# Nanobody design against a Eubacteriales winged helix-turn-helix domain-containing protein

Target sequence: MCELTKNELKILYCLFRHPGEIVSRADMIDYLWDNEVFIDDNTLSVNITRIRSKLKEIGAENFIETKRGMGYRI

Starting nanobody (VHH): EVQLVESGGGLVQPGGSLRLSCAASDYTFSLLYMGWYRQAPGKGREFVAAILRGGIPVYADSVKGRFTISRDNSKNTVYLQMNSLRAEDTAVYYCAAGLKGRPRFFYWGQGTQVTVSS

Predicted starting complex, target first:
């Protein structure tokens, strides 16, 4: 149940590259495209929601912070 | 304050293996993650691997398939098994951790040197 998909893991990897820093949605999408994950802005939001749900199941809620209008941070 | 104590670094030949350990101390509850970053001479610090609460690992592409991160929750210890080591893996390896309730504040160890040389 708590397995992350390949794309979800790449999103987490992107955030782990910048611990404690806000990563803009544009920068995340650029990174994902450079790594052959071709998603748009809406799909990124869906994946973040799915990651949050899976992390909550394992007791890691609030792991990813949304900074409205700026991006995401761990 | 969490203290992170790294061990297991050393000198190894190419193709060899090392196992790094990092013990977290002085906390009452759950680490959200523990992991490893490394810094080679003249380069910035780069992400290597992390293990999330619940045992989910995340790896950098450069180490996937060669390194394995694992966690012993009974000892609050994370391990990095490094196999098939290459010269480009030479770096100071830093343990990192985040706590539940303070997930955006990272604790860092002092680092352990790994040298891969003939």
């Amino acid at each position: 149940m708590c397995e992350l998909t390949k794309n979800e893991l790449k999103i987490l990897y992107c955030l782990f590259r910048h611990p404690g820093e806000i990563v803009s949605r544009a920068d995340m999408i650029d990174y994902l495209w450079d790594n052959e994950v071709f998603i748009d802005d809406n799909t990124l939001s869906v994946n973040i929601t799915r990651i949050r749900s899976k992390l909550k199941e394992i007791g890691a809620e609030n792991f990813i912070e949304t900074k409205r209008g700026m991006g995401y941070r761990i | 304050e969490v203290q992170l104590v790294e061990s297991g670094g050393g000198l190894v030949q190419p193709g060899g293996s090392l196992r790094l350990s990092c013990a977290a101390s002085d906390y009452t509850f759950s680490l959200l993650y523990m992991g490893w970053y490394r810094q080679a001479p003249g380069k910035g610090r780069e992400f290597v691997a992390a293990i999330l609460r619940g045992g989910i690992p995340v790896y950098a592409d450069s180490v996937k398939g060669r390194f394995t991160i694992s966690r012993d929750n009974s000892k609050n210890t994370v391990y990095l098994q490094m196999n098939s080591l290459r010269a480009e893996d030479t770096a100071v390896y830093y343990c990192a951790a985040g706590l539940k309730g303070r997930p955006r504040f990272f604790y860092w160890g002092q680092g352990t040197q790994v040298t891969v040389s003939s």

The site on this winged helix-turn-helix protein combined helical residues, including Leu12, Tyr13 and Phe16, with loop residues such as Pro19 and Phe63, and with Glu65 and Arg73 on strands. In the starting model, binder Tyr33, Phe47, Ala50, Leu52 and Val58 surrounded target Phe16, while CDR3 reached the target's C-terminal end.

All structures and binding effects described here were computed, and none was measured. Numbering is sequential along each chain and follows no antibody scheme. Every replacement was made in the binder, and each mutant was compared with the template, the best design up to that point.

## 1. p.Tyr33Gln and p.Arg104Tyr

Tyr33 in CDR1 lay against target Phe16 and Phe63. Arg104 in CDR3 formed a salt bridge with target Glu65 and hydrogen bonds to the backbone of target Asn62 and Phe63. The mutant ranked far lower. It could not be placed reliably on the target; losing either the aromatic packing or the polar anchor may have been responsible.

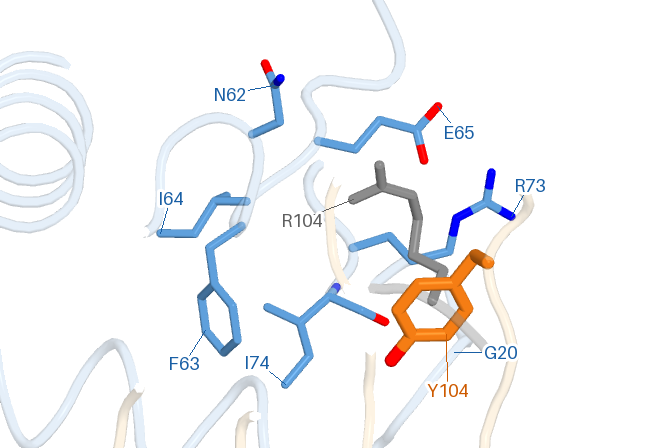
The replacement p.Arg104Tyr, laid onto the template's pose near target Asn62, Phe63 and Glu65, with the old side chain gray, the new one orange and target residues blue. In every panel, a dashed line is a polar contact in that particular model; the description keeps to bonds found in a majority of the models.

## 2. p.Arg104Gly and p.Phe106Asp

Besides making its polar bonds, Arg104 touched target Arg73 and Ile74, while Phe106, also in CDR3, rested on target Pro19 and Ile74. Predicted affinity fell. Gly104 made a backbone hydrogen bond with target Ile74, and Asp106 found no lasting partner. Binder Phe105 gained contact with target Phe16 and Pro19, apparently too little to compensate.

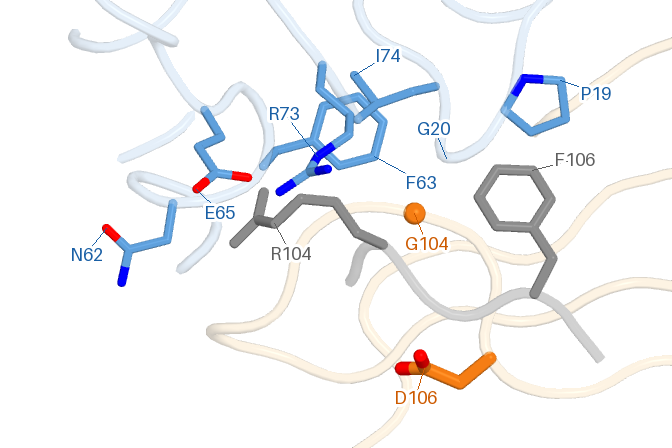
The replacements p.Arg104Gly and p.Phe106Asp beside target Pro19, Glu65 and Ile74.

## 3. p.Leu52Ile

Leu52 in CDR2 sat against target Phe16 and Phe63. With isoleucine there, predicted affinity rose, and this mutant became the template. Ile52 retained both aromatic partners and also reached target Leu55. Branching closer to the backbone probably fitted this hydrophobic patch better without adding volume.

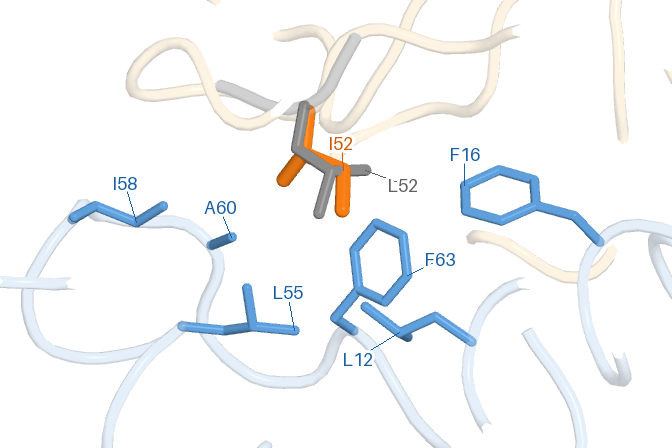
The replacement p.Leu52Ile among target Phe16, Leu55 and Phe63.

## 4. p.Arg53Ser and p.Val58Phe

In CDR2, Arg53 touched target Gly59, and Val58 met target Tyr13 and Phe16. The modelled interface deteriorated. Ser53 contacted target Ala60, while Phe58 spread across target Leu4, Leu9, Leu12 and Phe16 but left Tyr13. Binder Ile56 lost target Leu4, so the ring may have displaced useful packing, although the serine could also have contributed.

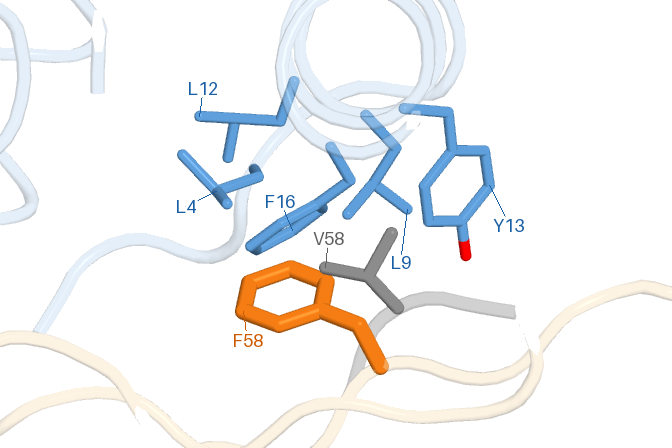
The replacement p.Val58Phe with target Leu4, Leu9, Leu12, Tyr13 and Phe16.

## 5. p.Ile52Tyr and p.Arg53Phe

Ile52 was nestled among target Phe16, Leu55 and Phe63, with Arg53 beside target Gly59. Predicted affinity was much lower with aromatic residues at both positions. No trustworthy binding arrangement emerged, perhaps because the rings were too bulky for this part of CDR2.

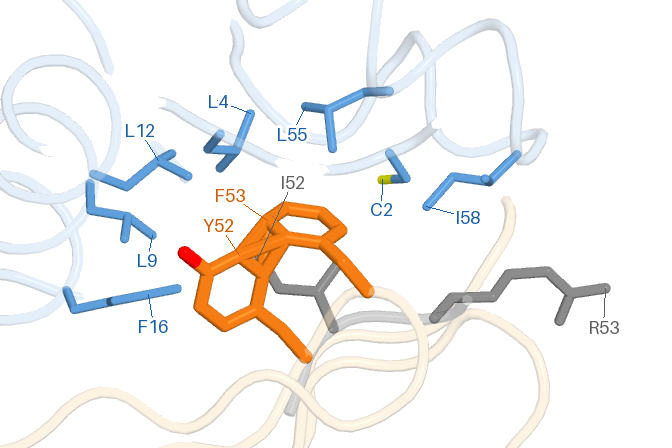
The replacements p.Ile52Tyr and p.Arg53Phe with target Leu12, Phe16, Leu55 and Ile58.

## 6. p.Phe106Arg

In this template, Phe106 covered target Pro19 and Gly20. The mutant ranked about level, and the template was retained. Arg106 still touched target Pro19 and hydrogen-bonded to the backbone of target Ile74, suggesting that a polar bond could stand in for some aromatic packing.

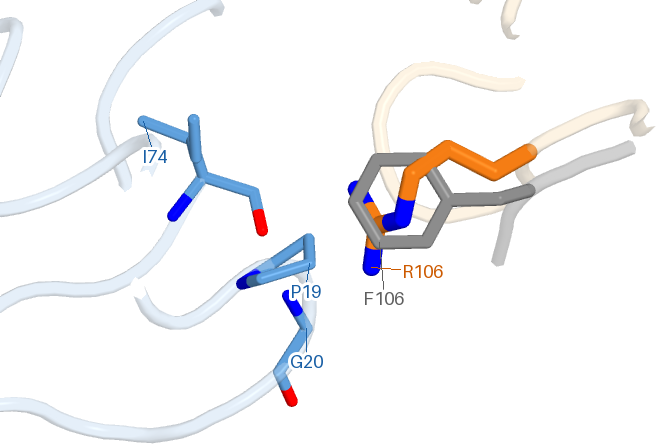
The replacement p.Phe106Arg near target Pro19, Gly20 and Ile74.

## 7. p.Arg104His

Arg104 leaned only on target Arg73 in the template's model. Histidine left predicted affinity essentially unchanged and was not carried forward. His104 touched target Glu65, Arg73 and Ile74, and binder Trp108 reached target Pro19, but the broader contact brought no evident benefit.

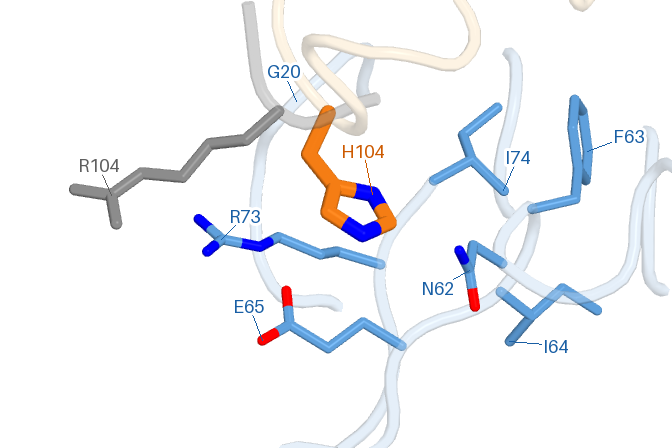
The replacement p.Arg104His beside target Glu65, Arg73 and Ile74.

## 8. p.Gly54Tyr and p.Val58Ile

Gly54 in CDR2 only grazed target Ile58, while binder Val58 rested on target Tyr13 and Phe16. This pair ranked lower. Tyr54 made no persistent contact, and the new isoleucine added target Leu12 to valine's partners. The contacts did not explain the decline; the loop may have needed glycine's backbone freedom.

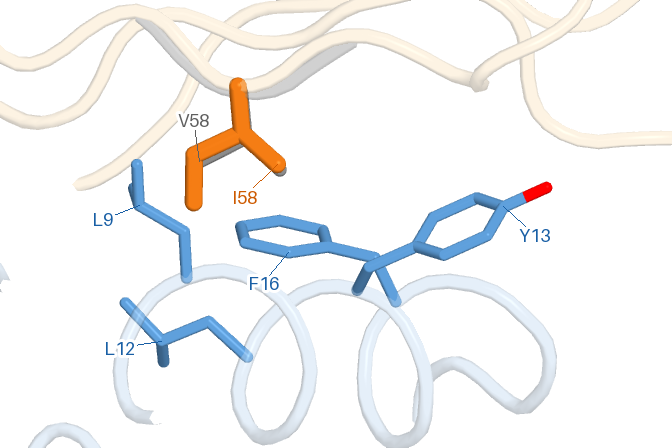
The replacement p.Val58Ile against target Leu12, Tyr13 and Phe16.

## 9. p.Ala50Leu

Ala50 in CDR2 lay directly against target Phe16. Predicted affinity fell sharply. Leu50 still touched that ring, but binder Tyr33 no longer did. The larger side chain probably took up space that target Phe16 needed to settle among its binder neighbours.

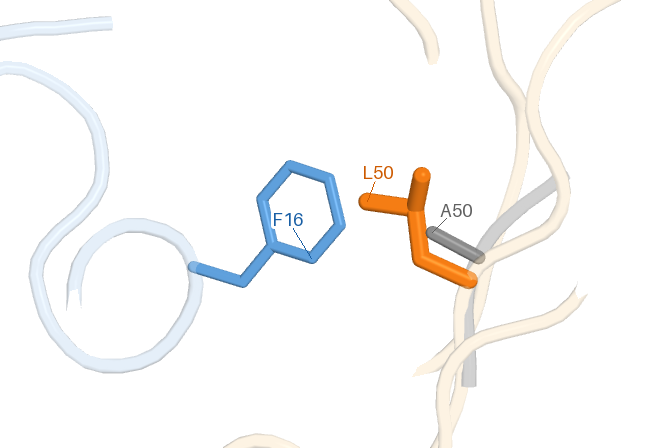
The replacement p.Ala50Leu next to target Phe16.

## 10. p.Val58Ala

Val58 bridged Tyr13 and Phe16 on the target helix. On shortening it, the modelled interface deteriorated markedly. Ala58 reached only target Phe16, which suggested that valine's extra methyl groups supplied important hydrophobic cover along the helix.

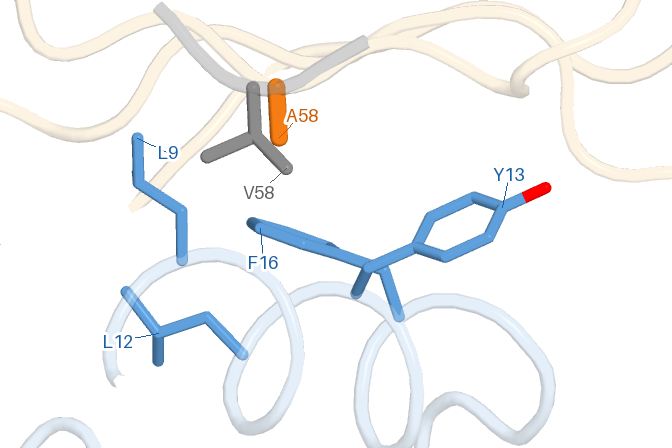
The replacement p.Val58Ala facing target Tyr13 and Phe16.

## 11. p.Ala50Trp

Tryptophan took the place of Ala50, whose partner was target Phe16. The mutant ranked far below the template and yielded no dependable model of the complex. Together with the leucine result, this implied that position 50 had little room to spare.

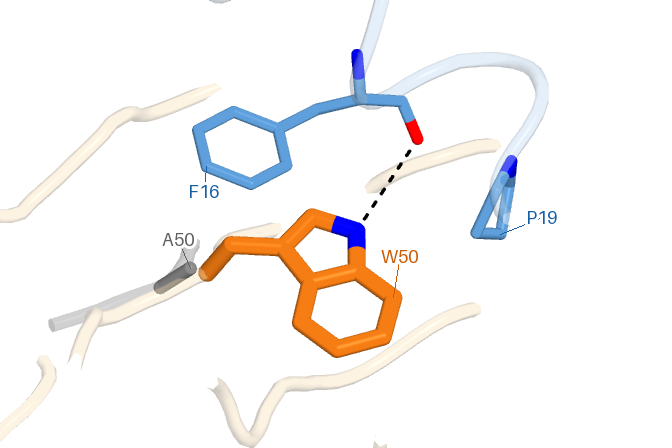
The replacement p.Ala50Trp with target Phe16 and Pro19.

## 12. p.Arg104Gly and p.Phe106Asp

This pair recurred on the Ile52 template, where Arg104 touched target Arg73 and Phe106 touched target Pro19 and Gly20. Predicted affinity was far lower. Again Gly104 bonded to the backbone of target Ile74, Asp106 lacked a steady partner, and binder Phe105 met target Phe16 and Pro19. Binder Tyr33 and Ile52 both lost target Phe16, so a rearranged CDR3 may have disturbed the hydrophobic centre.

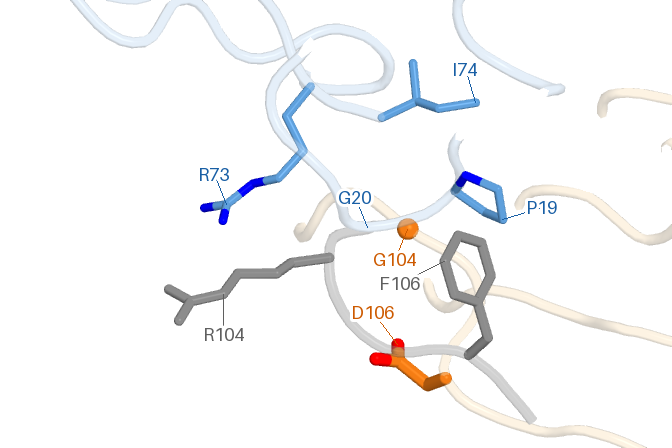
The replacements p.Arg104Gly and p.Phe106Asp near target Pro19, Gly20, Arg73 and Ile74.

## 13. p.Leu32Lys and p.Lys100Leu

Leu32 in CDR1 contacted target Ala60 and Phe63, while Lys100 in CDR3 brushed target Gly59. The ranking hardly moved, and the template stayed. Lys32 touched target Phe63 and hydrogen-bonded to its backbone, while Leu100 took over the contact with target Ala60. Gains and losses plausibly cancelled.

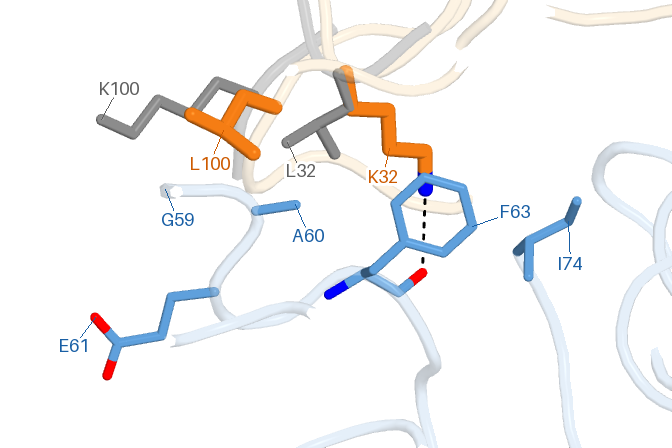
The replacements p.Leu32Lys and p.Lys100Leu around target Gly59, Ala60 and Phe63.

## 14. p.Phe29Ser and p.Phe106Arg

Phe29 in CDR1 had no consistent target contact, whereas Phe106 lay over target Pro19 and Gly20. Predicted affinity was higher, and both replacements passed into the template.

Ser29 likewise stayed off the target. Arg106 touched target Gly20 and bonded to the backbone of target Ile74, despite the nearby positive charge of target Arg73. Binder Lys100 gained a hydrogen bond to the backbone of target Gly59 and a salt bridge with target Glu61, and binder Trp108 met target Pro19. Since p.Phe106Arg alone had been neutral, Ser29 probably helped indirectly, perhaps by letting the loops shift, either alone or together with Arg106.

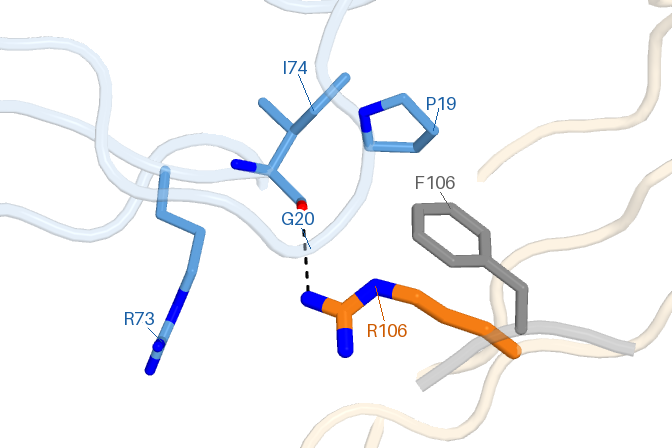
The replacement p.Phe106Arg beside target Gly20, Arg73 and Ile74.

## 15. p.Ile52Glu and p.Arg53Gln

Ile52 touched target Phe16, Leu55 and Phe63. Arg53 now lay along target Gly59 and Ala60, hydrogen-bonding to the glycine's backbone. Predicted affinity fell steeply, and the binder's placement became uncertain. Burying a carboxylate among hydrophobic residues was a likely cost, though its effect was not separated from the loss of arginine.

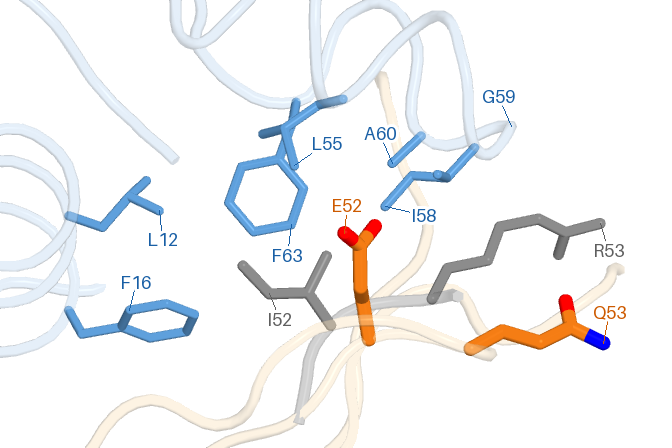
The replacements p.Ile52Glu and p.Arg53Gln, laid onto the template's pose near target Phe16, Leu55, Gly59 and Phe63.

## 16. p.Ile52Val and p.Arg53Pro

These replacements again altered Ile52, on the target's hydrophobic patch, and Arg53, bonded to target Gly59. The mutant ranked much lower, with no convincing bound structure. Valine may have underfilled the patch, or proline may have distorted CDR2 while removing the hydrogen bond.

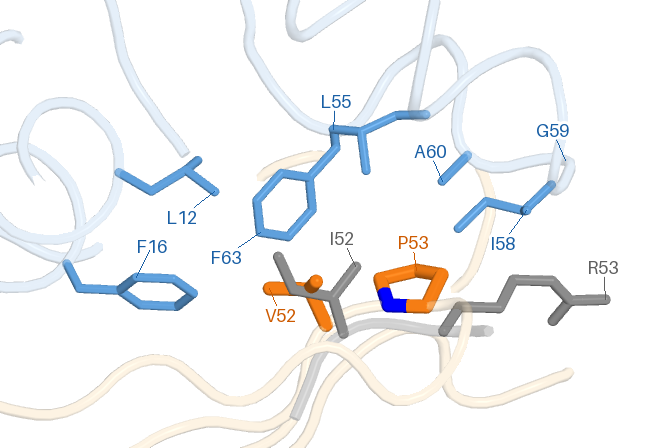
The replacements p.Ile52Val and p.Arg53Pro with target Phe16, Leu55, Gly59 and Phe63.

## 17. p.Tyr33Phe and p.Pro57Tyr

Tyr33 pressed against target Phe16 and Phe63, while Pro57 in CDR2 scarcely reached target Leu9. The modelled interface deteriorated. Phe33 kept only target Phe63, Tyr57 remained marginal, and binder Arg53 lost its hold on target Gly59 and Ala60. Either the tyrosine hydroxyl or the rigid proline may have helped to position the loops.

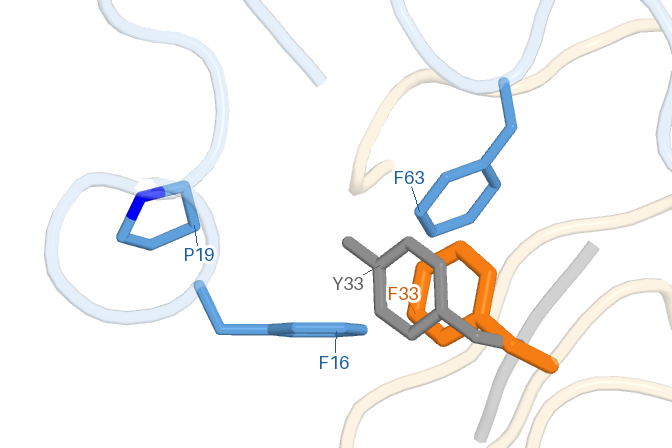
The replacement p.Tyr33Phe near target Phe16, Pro19 and Phe63.

## The final design and what the predictions favored

The best design was mutant 14, which carried p.Phe29Ser, p.Leu52Ile and p.Phe106Arg. It ranked far higher than the starting nanobody, and its interface was predicted with moderate confidence.

Final sequence: EVQLVESGGGLVQPGGSLRLSCAASDYTSSLLYMGWYRQAPGKGREFVAAIIRGGIPVYADSVKGRFTISRDNSKNTVYLQMNSLRAEDTAVYYCAAGLKGRPRFRYWGQGTQVTVSS

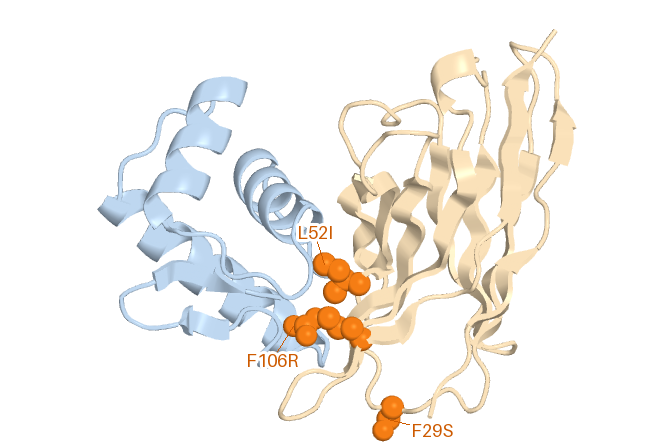
The whole final complex, with the target pale blue, the binder pale orange and the side chains that differ from the start as orange spheres.

The predictions favored a closely fitted hydrophobic surface around target Phe16 and Phe63. On the binder, that meant a small alanine at 50, isoleucine at 52 reaching target Leu55, and valine at 58 covering the target helix. Tyr33 also belonged to this surface, although it was only ever replaced alongside another residue. Framework Tyr37 and Phe47 contacted target Phe16 but were never varied.

Around this centre, the favored binder used the long, positive side chains of Arg53, Lys100, Arg104 and Arg106 to reach the target's backbone, Glu61 and Glu65. This rim was more tolerant, accepting histidine at 104 and either phenylalanine or arginine at 106. Serine at 29, away from the target, was favored in the presence of Arg106.

The clearest things to avoid were bulk at binder position 50 and truncation at 58. Paired replacements also argued against glycine at 104 with aspartate at 106, and against aromatic, acidic or proline-containing pairs at 52 and 53. Extra contacts alone did not ensure higher predicted affinity; side chains that preserved the fit around target Phe16 appeared to matter more.